Target, a helix-turn-helix domain-containing protein from the Terrabacteria group (possibly just one domain of it): MKNLNERLREVRKKLHLSQENVSKAIGINRTAIVEIENGRRKVSVDELAKFSELFRIPVDELMNGRANELPAQMFARSFGELDEADQREILNLIEFKKRMKEHTV

Starting design, an 81-residue minibinder: MPIYSIEATSWKSGESRTYRGRIVRRIGNNARIRAEDGDRRTTFLAELFAGDPDRPDRPAIFHAIDIESRELATLVVERIQ

The two are predicted to dock like this:
Amino acid sequence: MKNLNERLREVRKKLHLSQENVSKAIGINRTAIVEIENGRRKVSVDELAKFSELFRIPVDELMNGRANELPAQMFARSFGELDEADQREILNLIEFKKRMKEHTV
Amino acid sequence: MPIYSIEATSWKSGESRTYRGRIVRRIGNNARIRAEDGDRRTTFLAELFAGDPDRPDRPAIFHAIDIESRELATLVVERIQ
Repeated sequence: MKNLNERLREVRKKLHLSQENVSKAIGINRTAIVEIENGRRKVSVDELAKFSELFRIPVDELMNGRANELPAQMFARSFGELDEADQREILNLIEFKKRMKEHTV
Repeated sequence: MPIYSIEATSWKSGESRTYRGRIVRRIGNNARIRAEDGDRRTTFLAELFAGDPDRPDRPAIFHAIDIESRELATLVVERIQ
């Protein structure tokens, strides 16, 4: 079972965010984020709420380690395994659906 | 029309590239973002994940598909004009 600091680091990496990206996004000093992730500093309740909001993971799931692979990462893996022709068809469908929604607004 | 700095990090490679670009169309959390860096040009089909690109004091984060490379990416988007 991973500690909270290890989970915060893991989720950040899975979202493909740098520590600087997180620092700018939630207004916590980058050095503090480094120390929190390495377990040298405890995360405060206010700070944890900011991580929770940024990551879109409830505080209790961050603390308890119940978060599974994010849906976007599951999609990315499956999409990447398709050949170029199938990828193109999916992108064309996405474009078509988006244009249809724009016309109904 | 606002100009943004767009740092795109590929989910496949983990490599990042910074573009300048515009949000050329937005409906709710869905956005089409036109981006360029020198001679490289692409369009991202993006969904806002966190923040608000219309607020200049913090970056907004999108998950996107790069139409040209067909790669998924995280975009960190900051308004610069």

The binder's six strands formed a surface that lay against the target's helices and loops. The site included nonpolar target residues (Leu15, Leu17, Phe55, Phe75, Leu91) alongside polar and charged ones (His16, Asn21, Lys24, Arg56, Glu95, Glu102). All structures here, and every gain, loss or tie in binding, were computed rather than measured. Each trial altered the running best, initially the starting design, and was compared with it.

## Trial 1: E36R

E36R had no expected effect on affinity. Neither the binder's Glu36, on strand 3, nor its replacement made a lasting contact with the target, which probably explains why reversing the charge mattered so little. The starting design remained the running best.

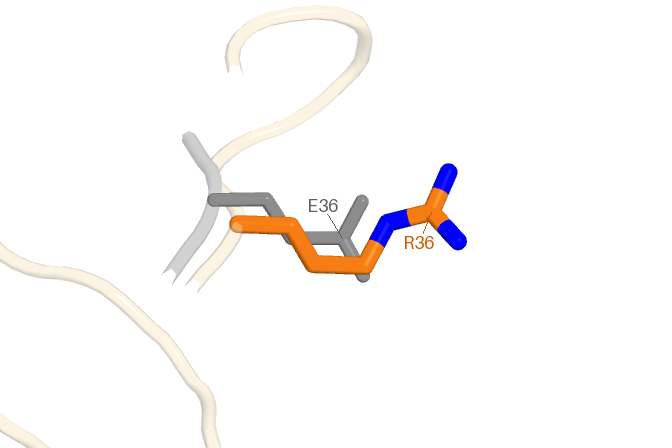
E36R, with no target residue near enough to draw; close-ups show old side chains in gray, new ones in orange and target residues in blue. These views use one predicted model apiece and draw its polar contacts as dashes; a bond that most other predictions lack is treated as absent in the text.

## Trial 2: F49I

The predicted effect of F49I was weaker binding. The binder's Phe49, on strand 4, had rested against the target's Leu15, Phe55 and Arg56, whereas the variant could not be placed reliably. A shorter, branched side chain may not cover the surface that a flat ring does. Phe49 stayed.

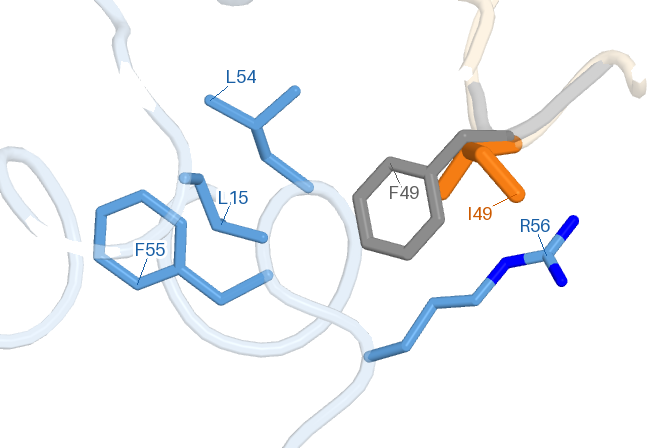
F49I overlaid on the earlier pose, near the target's Leu15, Leu54, Phe55 and Arg56.

## Trial 3: L45A and I61P

With L45A and I61P, predicted binding worsened. The binder's Leu45 (strand 4) had touched the target's Glu95, and its Ile61 (strand 5) the target's Leu17; the variant's binding mode was uncertain. Alanine removes nonpolar surface and proline interrupts a strand's backbone hydrogen bonding, so either could have been responsible. Both were dropped.

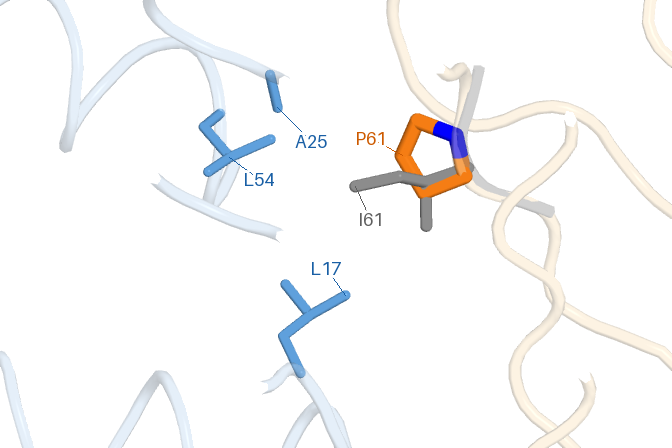
I61P overlaid on the earlier pose, near the target's Leu17, Ala25 and Leu54.

## Trial 4: T74E

For T74E, the predicted outcome was a loss of affinity. The binder's Thr74, on strand 6, had hydrogen-bonded to the backbone of the target's Leu15, and no dependable complex emerged with glutamate. A threonine hydroxyl can donate to a backbone carbonyl while a carboxylate cannot, a plausible reason for the loss. Thr74 was retained.

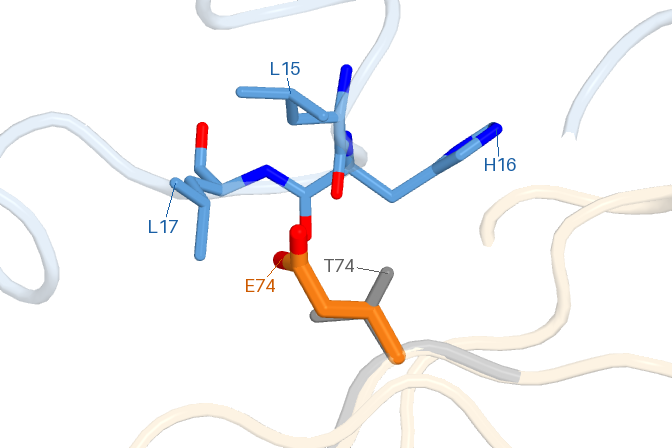
T74E overlaid on the earlier pose, beside the target's Leu15, His16 and Leu17.

## Trial 5: I61Y

The expected effect of I61Y on affinity was detrimental. The binder's Ile61 had nestled against the target's Leu17, but the tyrosine variant found no convincing placement. That space may suit the shape of isoleucine better than a large ring with a polar tip. The change was discarded.

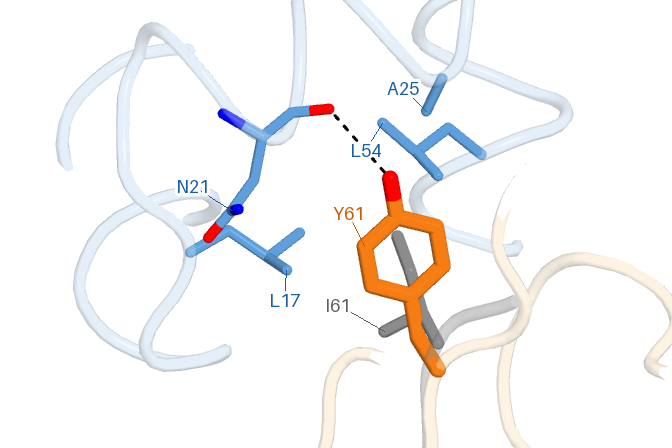
I61Y among the target's Leu17, Asn21, Ala25 and Leu54.

## Trial 6: L72M

L72M was predicted to make binding weaker. The binder's Leu72, on strand 6, had lain against the target's Phe75 and Ala76; with methionine, the arrangement of the partners was unclear. Both side chains are hydrophobic, so leucine's compact, branched shape may have been what counted. Leu72 stayed.

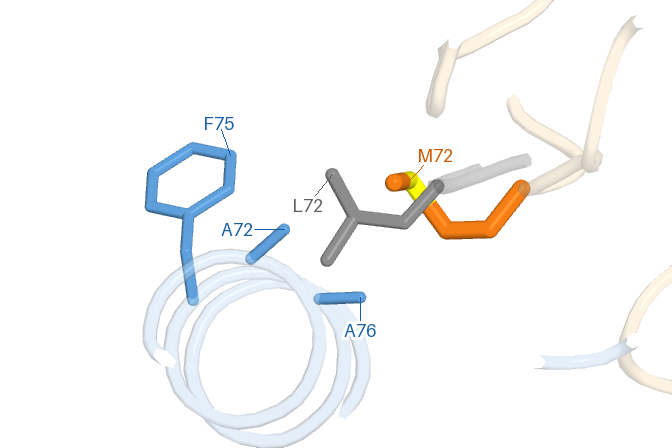
L72M next to the target's Ala72, Phe75 and Ala76.

## Trial 7: R25E and I61V

Modelled binding with R25E and I61V worsened, and the variant had no trustworthy pose. The binder's Arg25, on strand 2, had formed a salt bridge with the target's Glu102, which another glutamate would tend to repel. Valine also shortened the side chain that met the target's Leu17. The effects could not be separated, and neither change was kept.

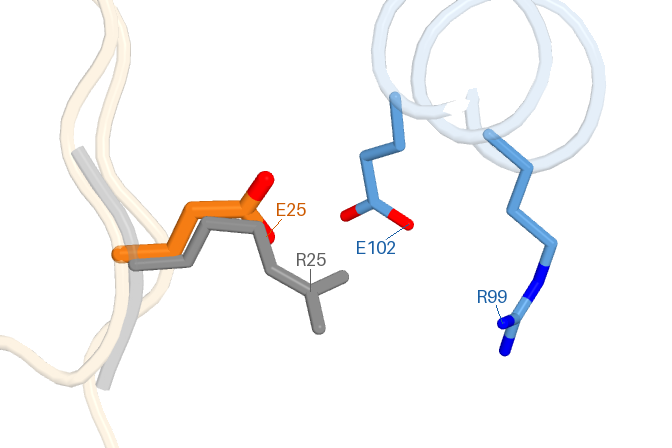
R25E near the target's Arg99 and Glu102.

## Trial 8: A50N

The predicted outcome of A50N was a large gain of affinity. The binder's Ala50, on strand 4, had only grazed the target's Leu54. Asn50 packed against that residue and hydrogen-bonded to the backbone of both it and Glu53. Backbone groups near the end of a helix often lack partners, and the longer side chain apparently reached a surface that alanine left unused. This variant became the running best.

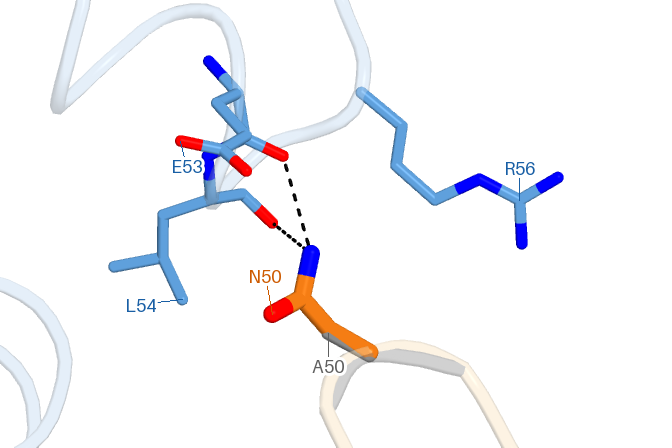
A50N by the target's Glu53, Leu54 and Arg56, with the old binder overlaid on the new pose.

## Trial 9: H63F and E68A

Together, H63F and E68A had a beneficial effect on computed affinity. On binder strand 5, His63 had skimmed the target's Leu15, whereas Phe63 sat firmly against Leu15 and Ala72. Binder loop position 68 made no steady contact in either form. The pose moved, and the binder's Thr9 lost its packing on the target's His16. A nonpolar ring meeting a nonpolar patch is an appealing explanation, but it was not tested alone. Both changes were carried forward.

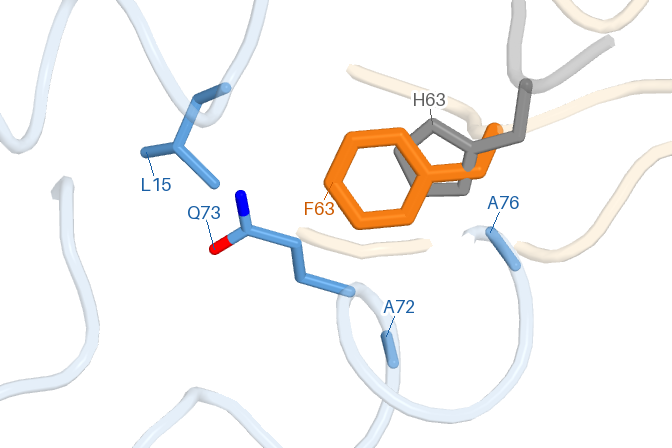
H63F with the target's Leu15, Ala72, Gln73 and Ala76.

## Trial 10: R25Y and R58Y

The expected effect of R25Y and R58Y was much weaker binding. The binder's Tyr25 gave up the salt bridge to the target's Glu102 and gained nothing. In a binder loop, position 58 swapped a glancing contact with the target's Lys24 and Ala25 for one with Glu53. The binder shifted, and its Asn50 no longer packed against the target's Leu54, so the cost may have spread beyond the changed residues. Both arginines stayed.

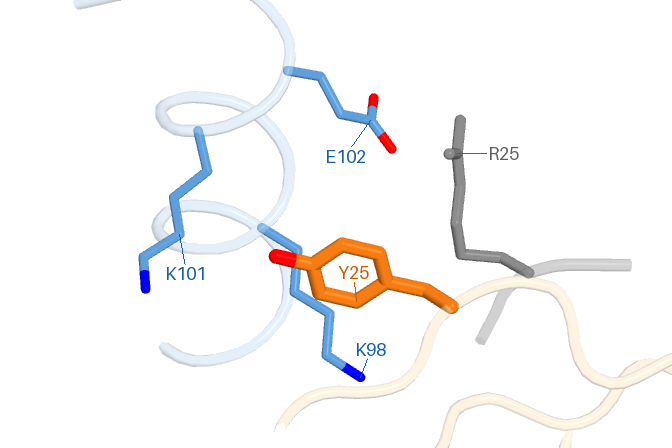
R25Y near the target's Lys98, Lys101 and Glu102.

## Trial 11: R32Y and F49Y

With R32Y and F49Y, predicted binding worsened sharply. On binder strand 3, Arg32's salt bridge with the target's Glu95 gave way to a faint contact with Leu91. The binder's Tyr49 hydrogen-bonded to the backbone of the target's Leu54 and Phe55, but the pose moved and the binder's Asn50 lost its bonds to Glu53 and Leu54. The new hydroxyl may have competed with Asn50, although the lost salt bridge could also have mattered. The pair was rejected.

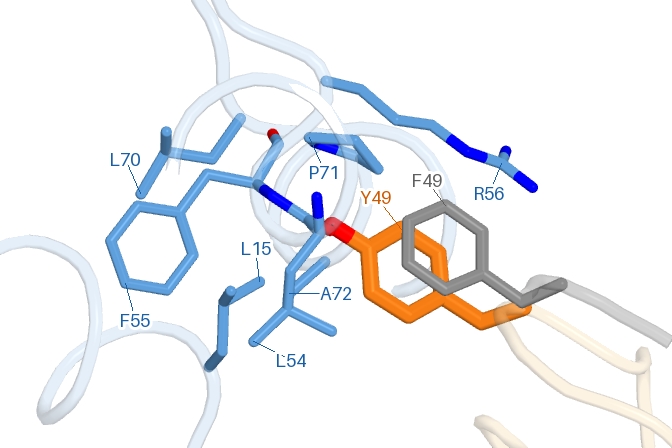
F49Y among target residues including Leu15, Leu54, Phe55, Arg56 and Pro71.

## Trial 12: L45I and R70E

For L45I and R70E, the prediction was essentially no change in affinity. The binder's Leu45 had by now been touching the target's Leu91, and its Arg70 (strand 6) had a salt bridge with the target's Glu84. The pose shifted and neither replacement held a contact. Those interactions may have contributed little, though the contacts alone did not explain the tie. The running best stood.

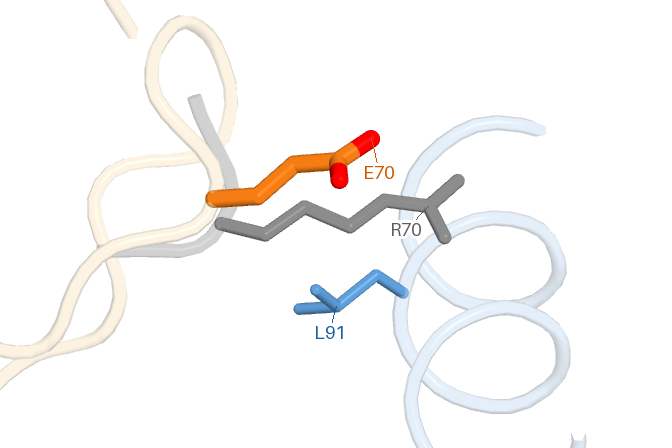
R70E near the target's Leu91, with the old binder overlaid on the new pose.

## Trial 13: T9L and P59Q

The expected effect of T9L and P59Q was strongly detrimental. On binder strand 1, Thr9 had brushed the target's His16, and Leu9 added only light touches on Ser18 and Asn21. The binder's loop residue Pro59 had packed against the target's Lys24 and Ala25, but Gln59 kept only Lys24. The salt bridge from the binder's Glu78 to Lys24 also vanished. Proline's rigidity may have held this edge together, though the pairing left that unproven. Neither change was adopted.

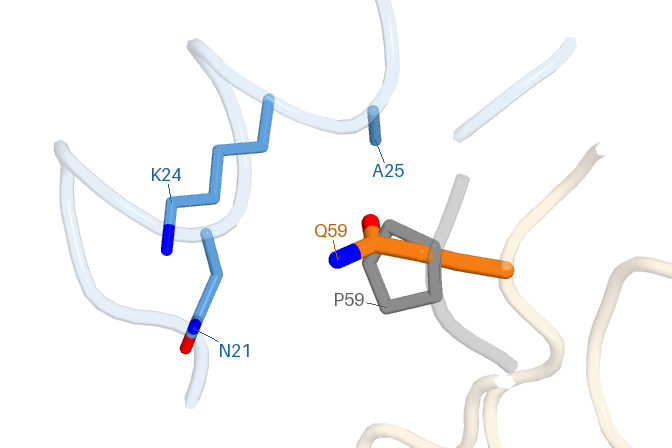
P59Q beside the target's Asn21, Lys24 and Ala25.

## Trial 14: G14D and N30H

G14D and N30H were predicted to make binding stronger. The binder's Gly14, on strand 2, had made no steady contact, whereas Asp14 hydrogen-bonded to the target's His16, a natural partner for a carboxylate. Binder position 30, on strand 3, had no lasting contact before or after. As the pose adjusted, the binder's Glu47 came to rest on the target's Phe75. Both changes entered the running best.

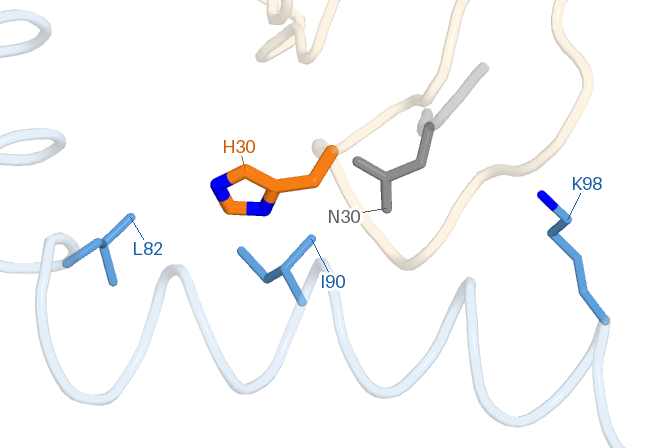
N30H near the target's Leu82, Ile90 and Lys98.

## Trial 15: S10D and H30N

Modelled binding with S10D and H30N held. On binder strand 1, Ser10's marginal contact with the target's His16 disappeared, while position 30 still had no steady partner. Restoring Asn30 without apparent cost hinted that Asp14 had driven the previous gain, though S10D clouded the comparison. The running best was unchanged.

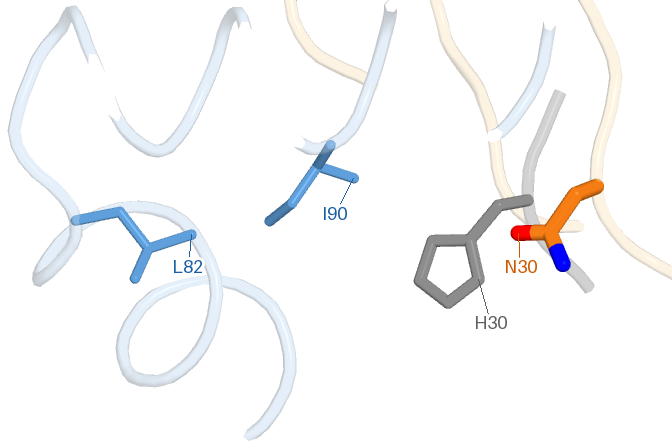
H30N near the target's Leu82 and Ile90.

## Trial 16: N50W

The predicted outcome of N50W was about the same affinity. The binder's Trp50 lacked asparagine's hydrogen bonds to the target backbone, but it still covered Leu54 and also reached Ala25. Extra packing plausibly made up for the lost bonds, suggesting that this position could engage the target in either way. Asn50 was retained.

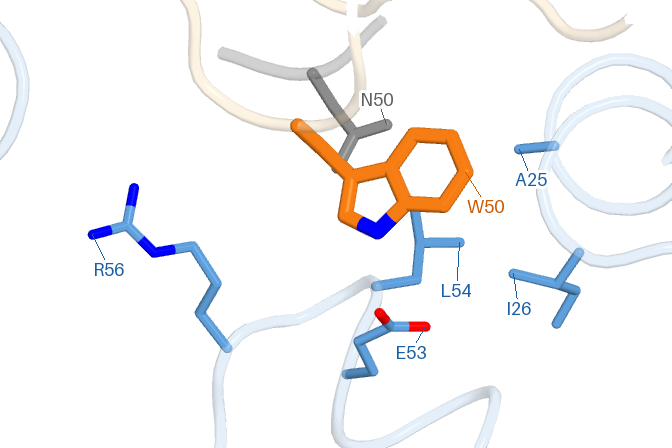
N50W with the target's Ala25, Ile26, Glu53, Leu54 and Arg56.

## Trial 17: E78K

The computed effect of E78K on affinity was detrimental. On binder strand 6, Glu78's salt bridge with the target's Lys24 became an encounter between like charges. The binder's Pro59 also lost its packing on Lys24, and its Asn50 on Leu54. Repulsion probably loosened this side of the interface. Glu78 stayed.

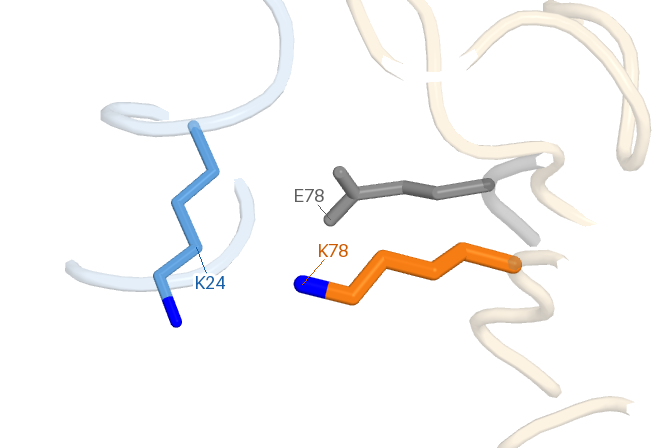
E78K beside the target's Lys24.

## Trial 18: T43L and F49R

The modelled effect of T43L and F49R was far weaker binding. Binder position 43, on strand 4, had no stable contact either way. The binder's Arg49 still touched the target's Arg56 and kept its backbone hydrogen bond there, but it brought like charges together and lost the ring's contacts with Phe55 and Pro71. In the shifted pose, the binder's Thr74 gained packing on the target's Leu17, while its Asn50 lost the bond to Leu54. F49R was the likelier cause, though not isolated. Both were dropped.

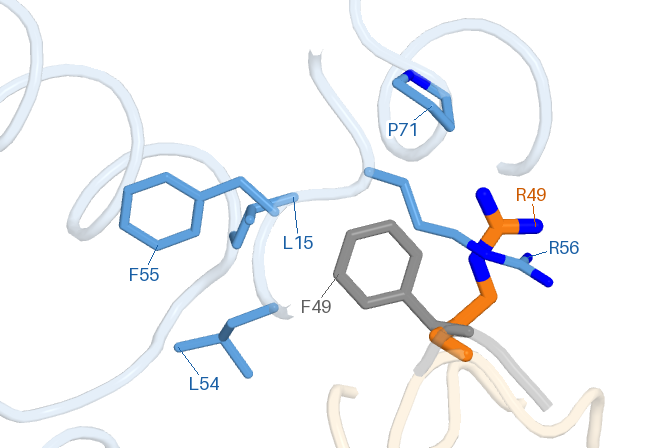
F49R among the target's Leu15, Leu54, Phe55, Arg56 and Pro71.

## Trial 19: W11N and I65W

With W11N and I65W, predicted binding worsened. The binder's loop residue Trp11 had spanned the target's His16, Ala72, Phe75 and Ala76, while Asn11 reached only His16. On binder strand 5, Trp65 met the target's Leu93, where Ile65 had met Phe79. The pose moved, separating the binder's Glu47 from the target's Phe75. Lost nonpolar coverage seemed a reasonable explanation, but either change could have contributed. Neither was kept.

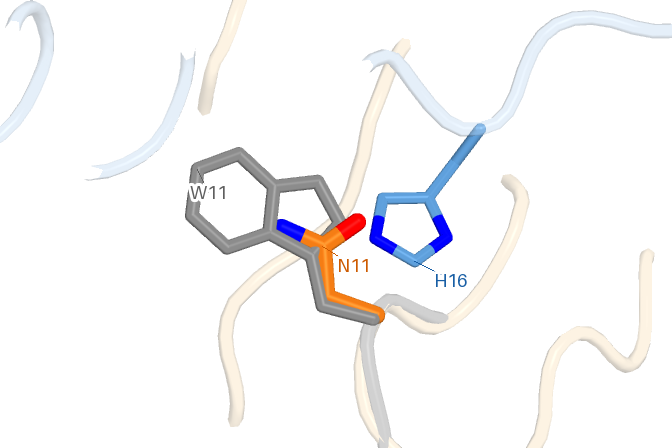
W11N by the target's His16, with the old binder overlaid on the new pose.

## What the predictions favor

The overall best design came from trial 14 and carried G14D, N30H, A50N, H63F and E68A. Its interface was modelled with confidence, and its predicted binding was far stronger than the starting design's.

Final design: MPIYSIEATSWKSDESRTYRGRIVRRIGNHARIRAEDGDRRTTFLAELFNGDPDRPDRPAIFFAIDIASRELATLVVERIQ

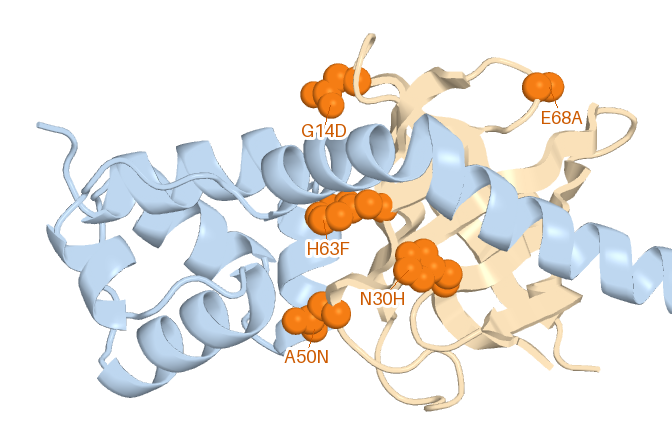
The final complex, with the target in pale blue, the binder in pale orange and side chains that differ from the start as orange spheres.

The predictions favored a binder that covered the target's nonpolar surface with well-fitting side chains. The binder's Phe49 met the target's Phe55, Arg56 and Pro71, while its Trp11 and Phe63 shared the target's patch around Ala72 and Phe75. Ile61 suited the target's Leu17, and Leu72 its Ala76. The evidence for the binder's Trp11, Phe63, Pro59 and Ile65 came only from paired changes.

Around that surface, the models favored matched polar partners: the binder's Thr74 for the backbone of the target's Leu15, Glu78 for Lys24 and, less certainly, Asp14 for His16. The clearest predicted gain came at binder position 50, from a side chain long enough to engage the target's Leu54; asparagine and tryptophan served about equally.

The models argued against replacing the phenylalanine at binder position 49, reshaping the aliphatic residues at 61 and 72, putting a carboxylate at 74, or facing the target's Lys24 or Arg56 with a positive charge. New contacts were best avoided when they came at the expense of established ones.